User: What is the target, and where does the binder sit on it?

Reply: The target is anthranilate phosphoribosyltransferase from Halobacteria, possibly just one domain of it. The binder, a nanobody, covers a helical stretch, a neighboring strand and the loop between them. All structures and binding outcomes here come from computation, not measurement.

User: Here is the target: MTDAYVHISAESTSVLHAAREVAEIEEVTSAHVVTGEYDVIAQIELDNPDGLPHVVAEKIQNAPPVEGTMTSVAYEAE

And the starting nanobody, numbered sequentially rather than by an antibody scheme: EVQLVESGGGVVQPGGSLRLSCAASGSISSINIMAWYRQAPGKQRELVALIDDSGYINSADSVKGRFTISRVNAKDTVYLQMNSLRPEDTALYYCYMSIGRGGYYYDYWGQGTLVTVSS

Each candidate is compared with the template, the best design so far. Are binder substitutions Tyr56 to Lys and Tyr106 to Phe tolerated without loss of affinity?

Reply: Yes, predicted affinity is about unchanged. In CDR2, Lys56 only grazes target His54, which the tyrosine rests against. In CDR3, Phe106 still meets target Met70, suggesting the hydroxyl is dispensable. The template stays.

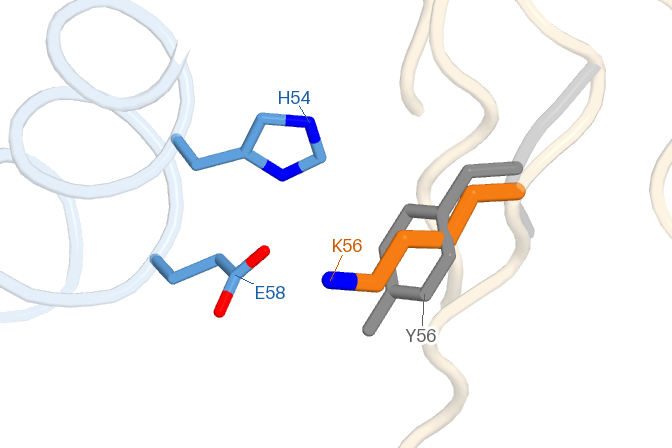
Tyr56 to Lys near target His54 and Glu58, with the old side chain gray, the new one orange and target residues blue. Dashes in these pictures mark polar contacts in a single prediction; only those that persist from model to model count as bonds in the text.

User: What do Ile33 to Thr and Asp52 to Glu do to binding?

Reply: Decline, and a steep predicted one. In the template, CDR1's Ile33 lies against target Pro53 and His54, and CDR2's Asp52 hydrogen-bonds to that histidine. The candidate has no reliable pose, but threonine's polarity or glutamate's extra length could spoil the fit.

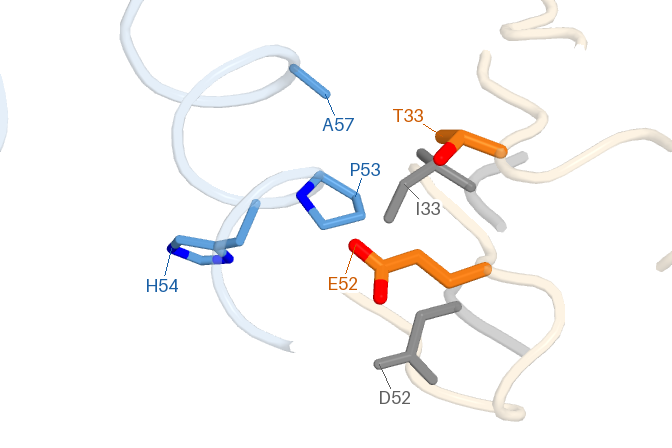
Ile33 to Thr and Asp52 to Glu, with target Pro53, His54 and Ala57.

User: Would swapping in Asn32 to Asp and Ile33 to Val improve our hit?

Reply: No, a major predicted setback. Both original CDR1 residues touch target Pro53, and the candidate cannot be placed with confidence. Either a charge beside the nonpolar proline or valine's shorter reach might be responsible.

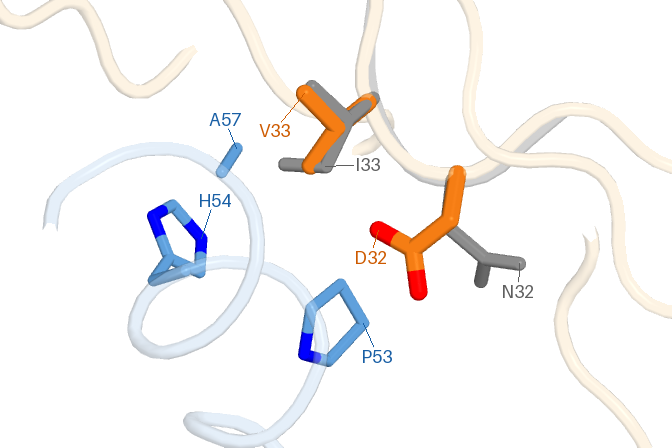
Asn32 to Asp and Ile33 to Val, with target Pro53, His54 and Ala57.

User: Are Tyr96 to Phe and Tyr104 to Trp, both in CDR3, harmful or helpful?

Reply: Harmful, as modelled. Tyr96 sits against target Ala57 and Gln61, which Phe96 hardly reaches. Tyr104 rests on target Met70 and Ser72, while the bulkier Trp104 finds no stable contact. Either loss could matter.

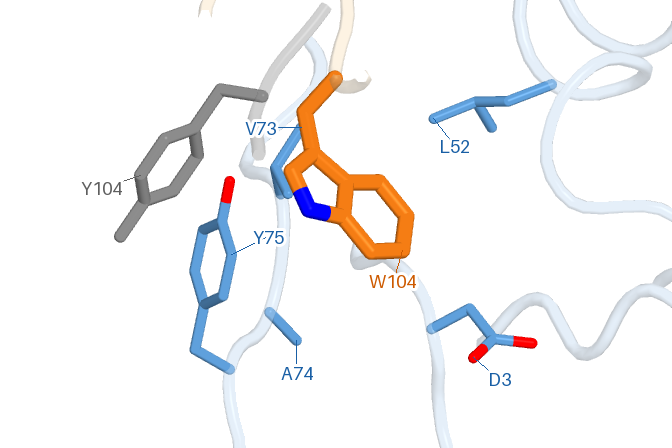
Tyr104 to Trp, with the old binder laid onto the new pose, near target Leu52, Val73 and Tyr75.

User: Describe the change in affinity from Asp52 to Asn and Gly103 to Asp.

Reply: Predicted affinity falls sharply, and no dependable pose emerges. Asn52 removes the charge from a hydrogen-bond partner of target His54. CDR3's Gly103 bonds backbone to backbone with target Val73, perhaps in a shape that a side chain hinders.

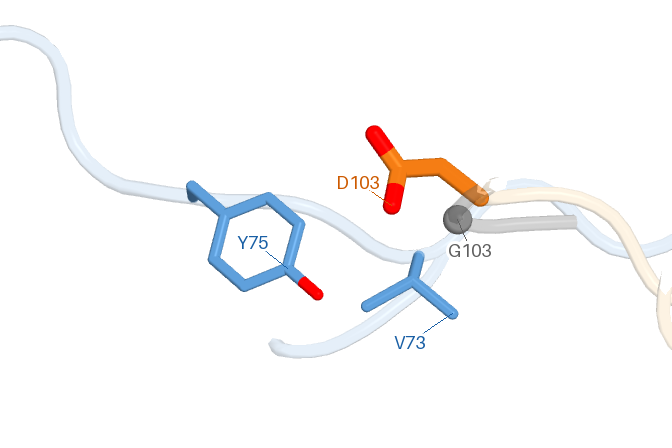
Gly103 to Asp near target Val73 and Tyr75.

User: Are Leu50 to Ile and Tyr105 to Asn tolerated?

Reply: No, much of the predicted affinity is lost, and the pose is uncertain. CDR2's Leu50 leans on target Glu58. CDR3's Tyr105 spans target Leu52, Pro53, Thr71 and Val73 and pairs backbones with Thr71. A small polar asparagine probably cannot cover that largely hydrophobic patch, though Ile50 may contribute.

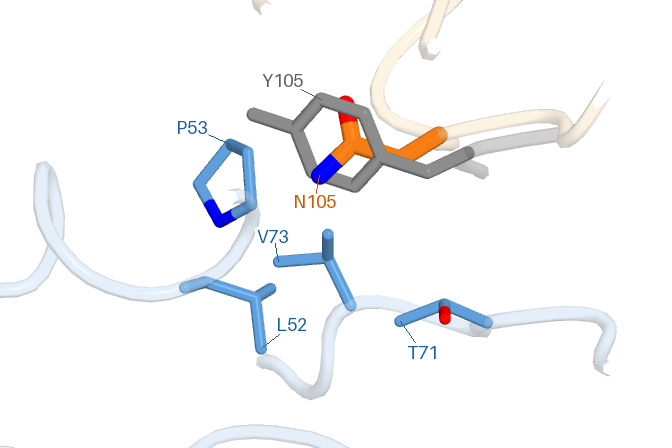
Tyr105 to Asn among target Leu52, Pro53, Thr71 and Val73.

User: Sum up the effect of Ile33 to Asp and Leu50 to Ile.

Reply: Decline, predicted to be severe. Aspartate puts a charge where Ile33 covers target Pro53 and His54, and isoleucine shifts the branch point of the side chain facing target Glu58. Without a trustworthy pose, both explanations remain guesses.

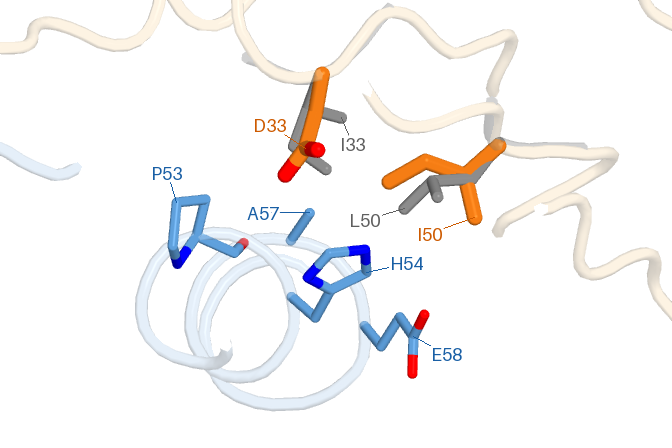
Ile33 to Asp and Leu50 to Ile, laid onto the template's pose, with target Pro53, His54, Ala57 and Glu58.

User: Would switching to Ser98 to Ile improve our hit?

Reply: Yes, a predicted improvement. In CDR3, Ser98 just brushes target Pro53, whereas Ile98 nestles against Pro53, Val56 and Ala57, apparently filling a hydrophobic gap on the helix. Binder Asp107 also gains a backbone pairing with target Thr69, although binder Leu47 loses its hold on target Glu58 and Asn62, and Gly103 its bond to target Val73. This candidate becomes the template.

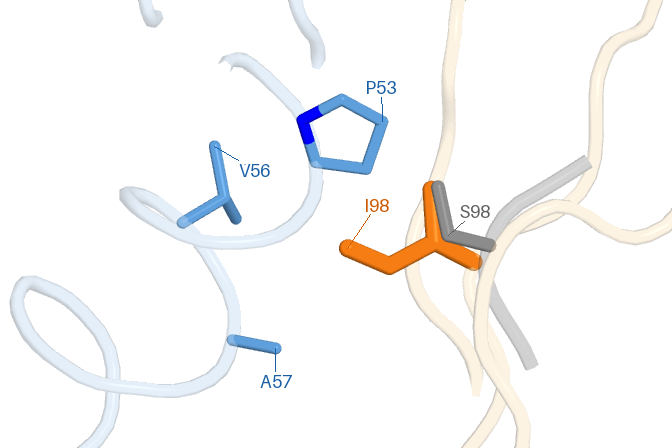
Ser98 to Ile beside target Pro53, Val56 and Ala57.

User: Do Tyr56 to Phe and Tyr96 to Ser help or harm the complex?

Reply: They are predicted to harm it. Phe56 keeps the contact with target His54, but little Ser96 leaves target Ala57 and scarcely reaches Gln61. Framework Tyr37 gains a hydrogen bond to Gln61 while Arg45 loses one. The missing ring at 96 is the likelier cause.

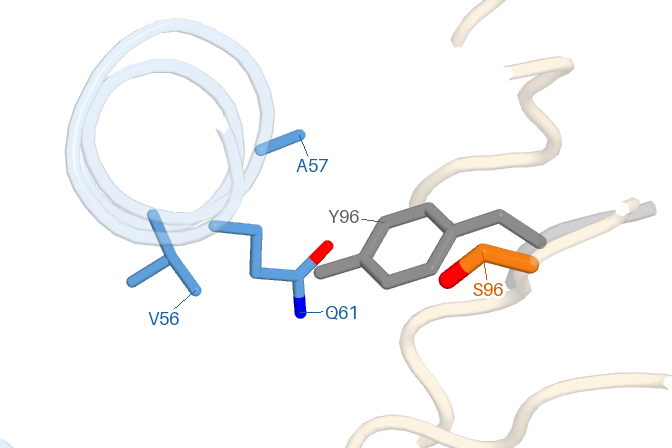
Tyr96 to Ser near target Val56, Ala57 and Gln61.

User: How does affinity change with Ile98 to Thr?

Reply: Predicted affinity falls. Thr98 gives up target Val56 and Ala57 and only skims Pro53, and binder Asp107 loses its backbone pairing with target Thr69. Threonine branches like isoleucine, so nonpolar bulk seems to count more than branching.

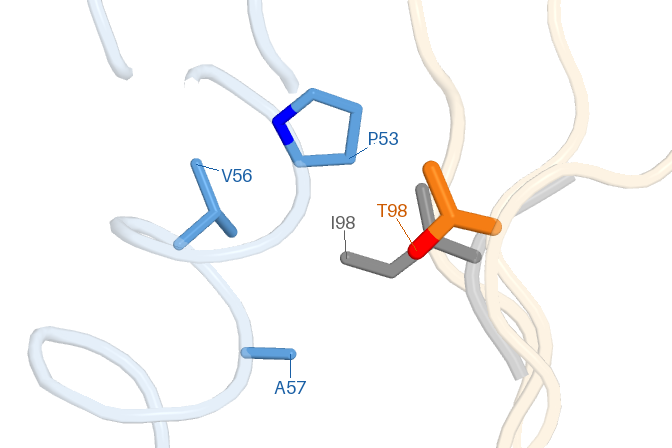
Ile98 to Thr beside target Pro53, Val56 and Ala57.

User: Can the binder take Leu50 to His and Tyr104 to Val without losing affinity?

Reply: No, the predicted loss is large, with no convincing pose. Histidine sets a polar ring where leucine meets target Glu58, and valine may be too short to replace tyrosine over target Met70 and Ser72.

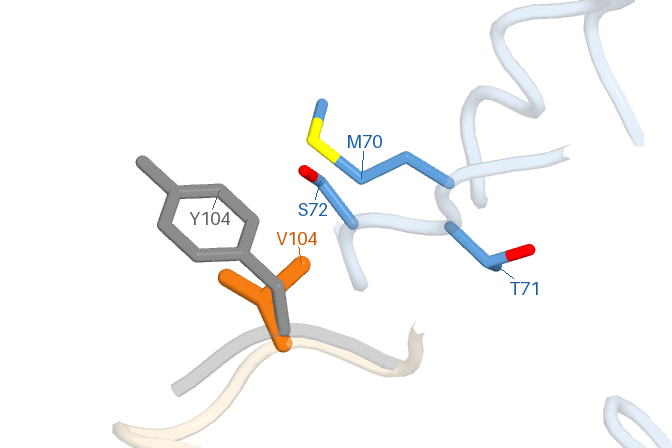
Tyr104 to Val near target Met70, Thr71 and Ser72.

User: What is the verdict on Leu50 to Tyr?

Reply: Decline, and a drastic one in the prediction. This substitution alone leaves the pose unresolved, so position 50 is sensitive in its own right. Leucine fits against target Glu58, where a long, rigid ring may lack room.

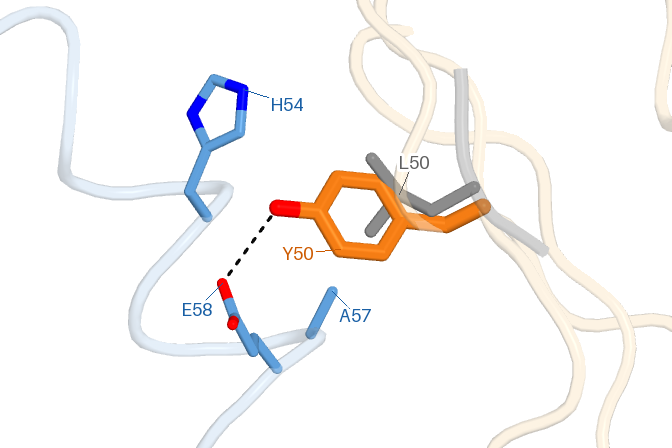
Leu50 to Tyr near target His54, Ala57 and Glu58.

User: Would a candidate with Tyr106 to Leu and Asp107 to Asn beat the template?

Reply: No, it is a big predicted setback. Leu106 still touches target Met70. CDR3's Asn107 keeps some bonding to target Thr69 but loses aspartate's backbone pairing there, its hydrogen bond to Gln61 and its contact with Gly68. That points toward position 107, without isolating it.

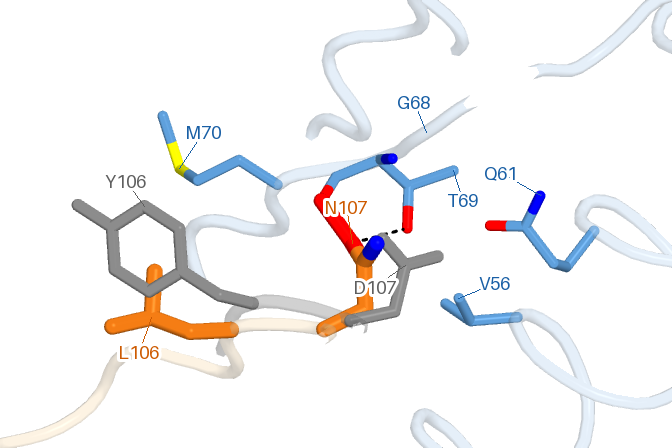
Tyr106 to Leu and Asp107 to Asn, with target Gln61, Gly68, Thr69 and Met70.

User: Are Arg101 to Tyr and Tyr106 to Arg harmful or helpful?

Reply: Helpful, by prediction. CDR3 position 101 has no lasting target contact before or after, and Arg106 lies on target Met70 as tyrosine does. Binder Tyr105 picks up contact with target Leu52 and Pro53, while binder Ile33 and Tyr104 slip off target Ala57 and Ser72, respectively. The loop may settle differently, but the contacts do not clearly explain the gain. Both substitutions join the template.

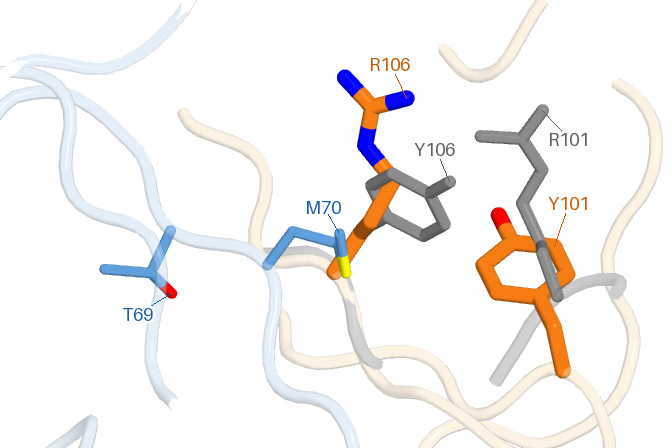
Arg101 to Tyr and Tyr106 to Arg, with target Thr69 and Met70.

User: What happens to affinity with Leu50 to Gly and Tyr96 to Phe?

Reply: Predicted affinity plunges, and the binder's placement is unclear. Glycine removes the side chain resting on target Glu58, and phenylalanine drops the hydroxyl from the ring facing target Ala57 and Gln61. Both could weaken the grip on the helix.

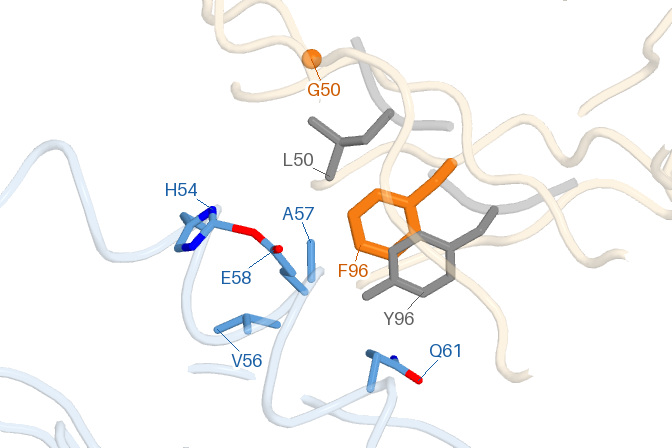
Leu50 to Gly and Tyr96 to Phe, with target Ala57, Glu58 and Gln61.

User: Is Asp107 to Ser tolerated?

Reply: No, predicted affinity drops heavily. Ser107 still hydrogen-bonds to target Thr69, but no longer bonds to Gln61 or fits snugly against Gly68 and Thr69. Binder Arg45 also loses a bond to Gln61, though Tyr96 gains one. Since asparagine misses Gln61 too, the carboxylate seems to be what links helix and strand.

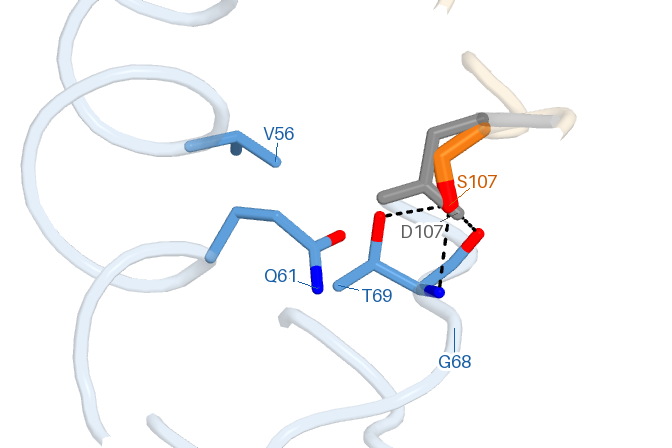
Asp107 to Ser near target Gln61, Gly68 and Thr69.

User: What follows from Asp52 to Asn and Tyr96 to Ile?

Reply: Decline, again a large predicted one, with no credible pose. Asparagine may partner target His54 less well than aspartate, and isoleucine lacks tyrosine's reach toward target Ala57 and Gln61. Their effects cannot be separated.

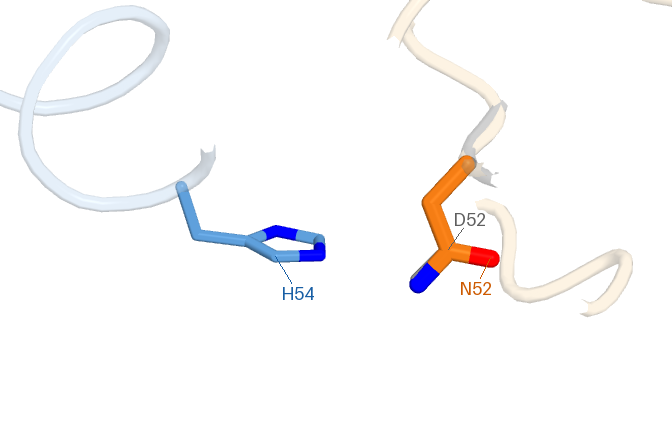
Asp52 to Asn, laid onto the template's pose, beside target His54.

User: Which design is best overall?

Reply: The template carrying Ser98 to Ile, Arg101 to Tyr and Tyr106 to Arg. It is predicted to bind far better than the start, with moderate confidence in its interface.

Its sequence: EVQLVESGGGVVQPGGSLRLSCAASGSISSINIMAWYRQAPGKQRELVALIDDSGYINSADSVKGRFTISRVNAKDTVYLQMNSLRPEDTALYYCYMIIGYGGYYRDYWGQGTLVTVSS

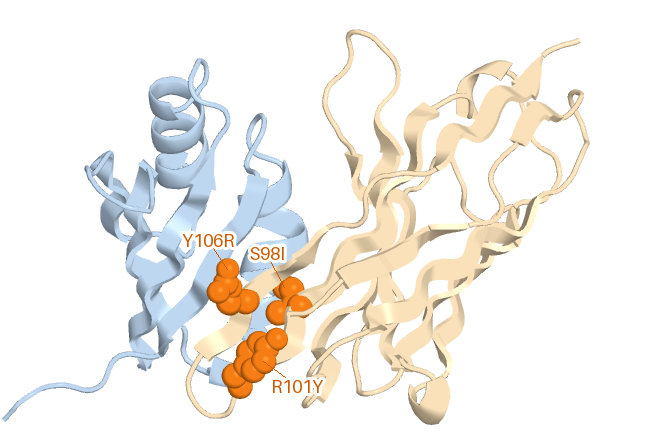
The whole final complex, target pale blue and binder pale orange, with side chains that differ from the start as orange spheres.

User: What does this target want from a binder?

Reply: The predictions favor a hydrophobic Ile98 against target Pro53, Val56 and Ala57, Asp107 bridging target Gln61 and Thr69, and Leu50 against target Glu58. Single substitutions support these, arguing against small polar residues at 98, serine at 107 and tyrosine at 50.

Paired substitutions suggest, less firmly, keeping Ile33 and Asp52 around target His54, Tyr96 on the helix, and Tyr104 and Tyr105 along the strand. Framework Tyr37 and Arg45 supply hydrogen bonds to the target's backbone but are never varied. Binder positions 56 and 106 look more permissive. Above all, the predictions favor filling the nonpolar gap on the helix while avoiding changes that strip packing or remove the carboxylates at 52 and 107.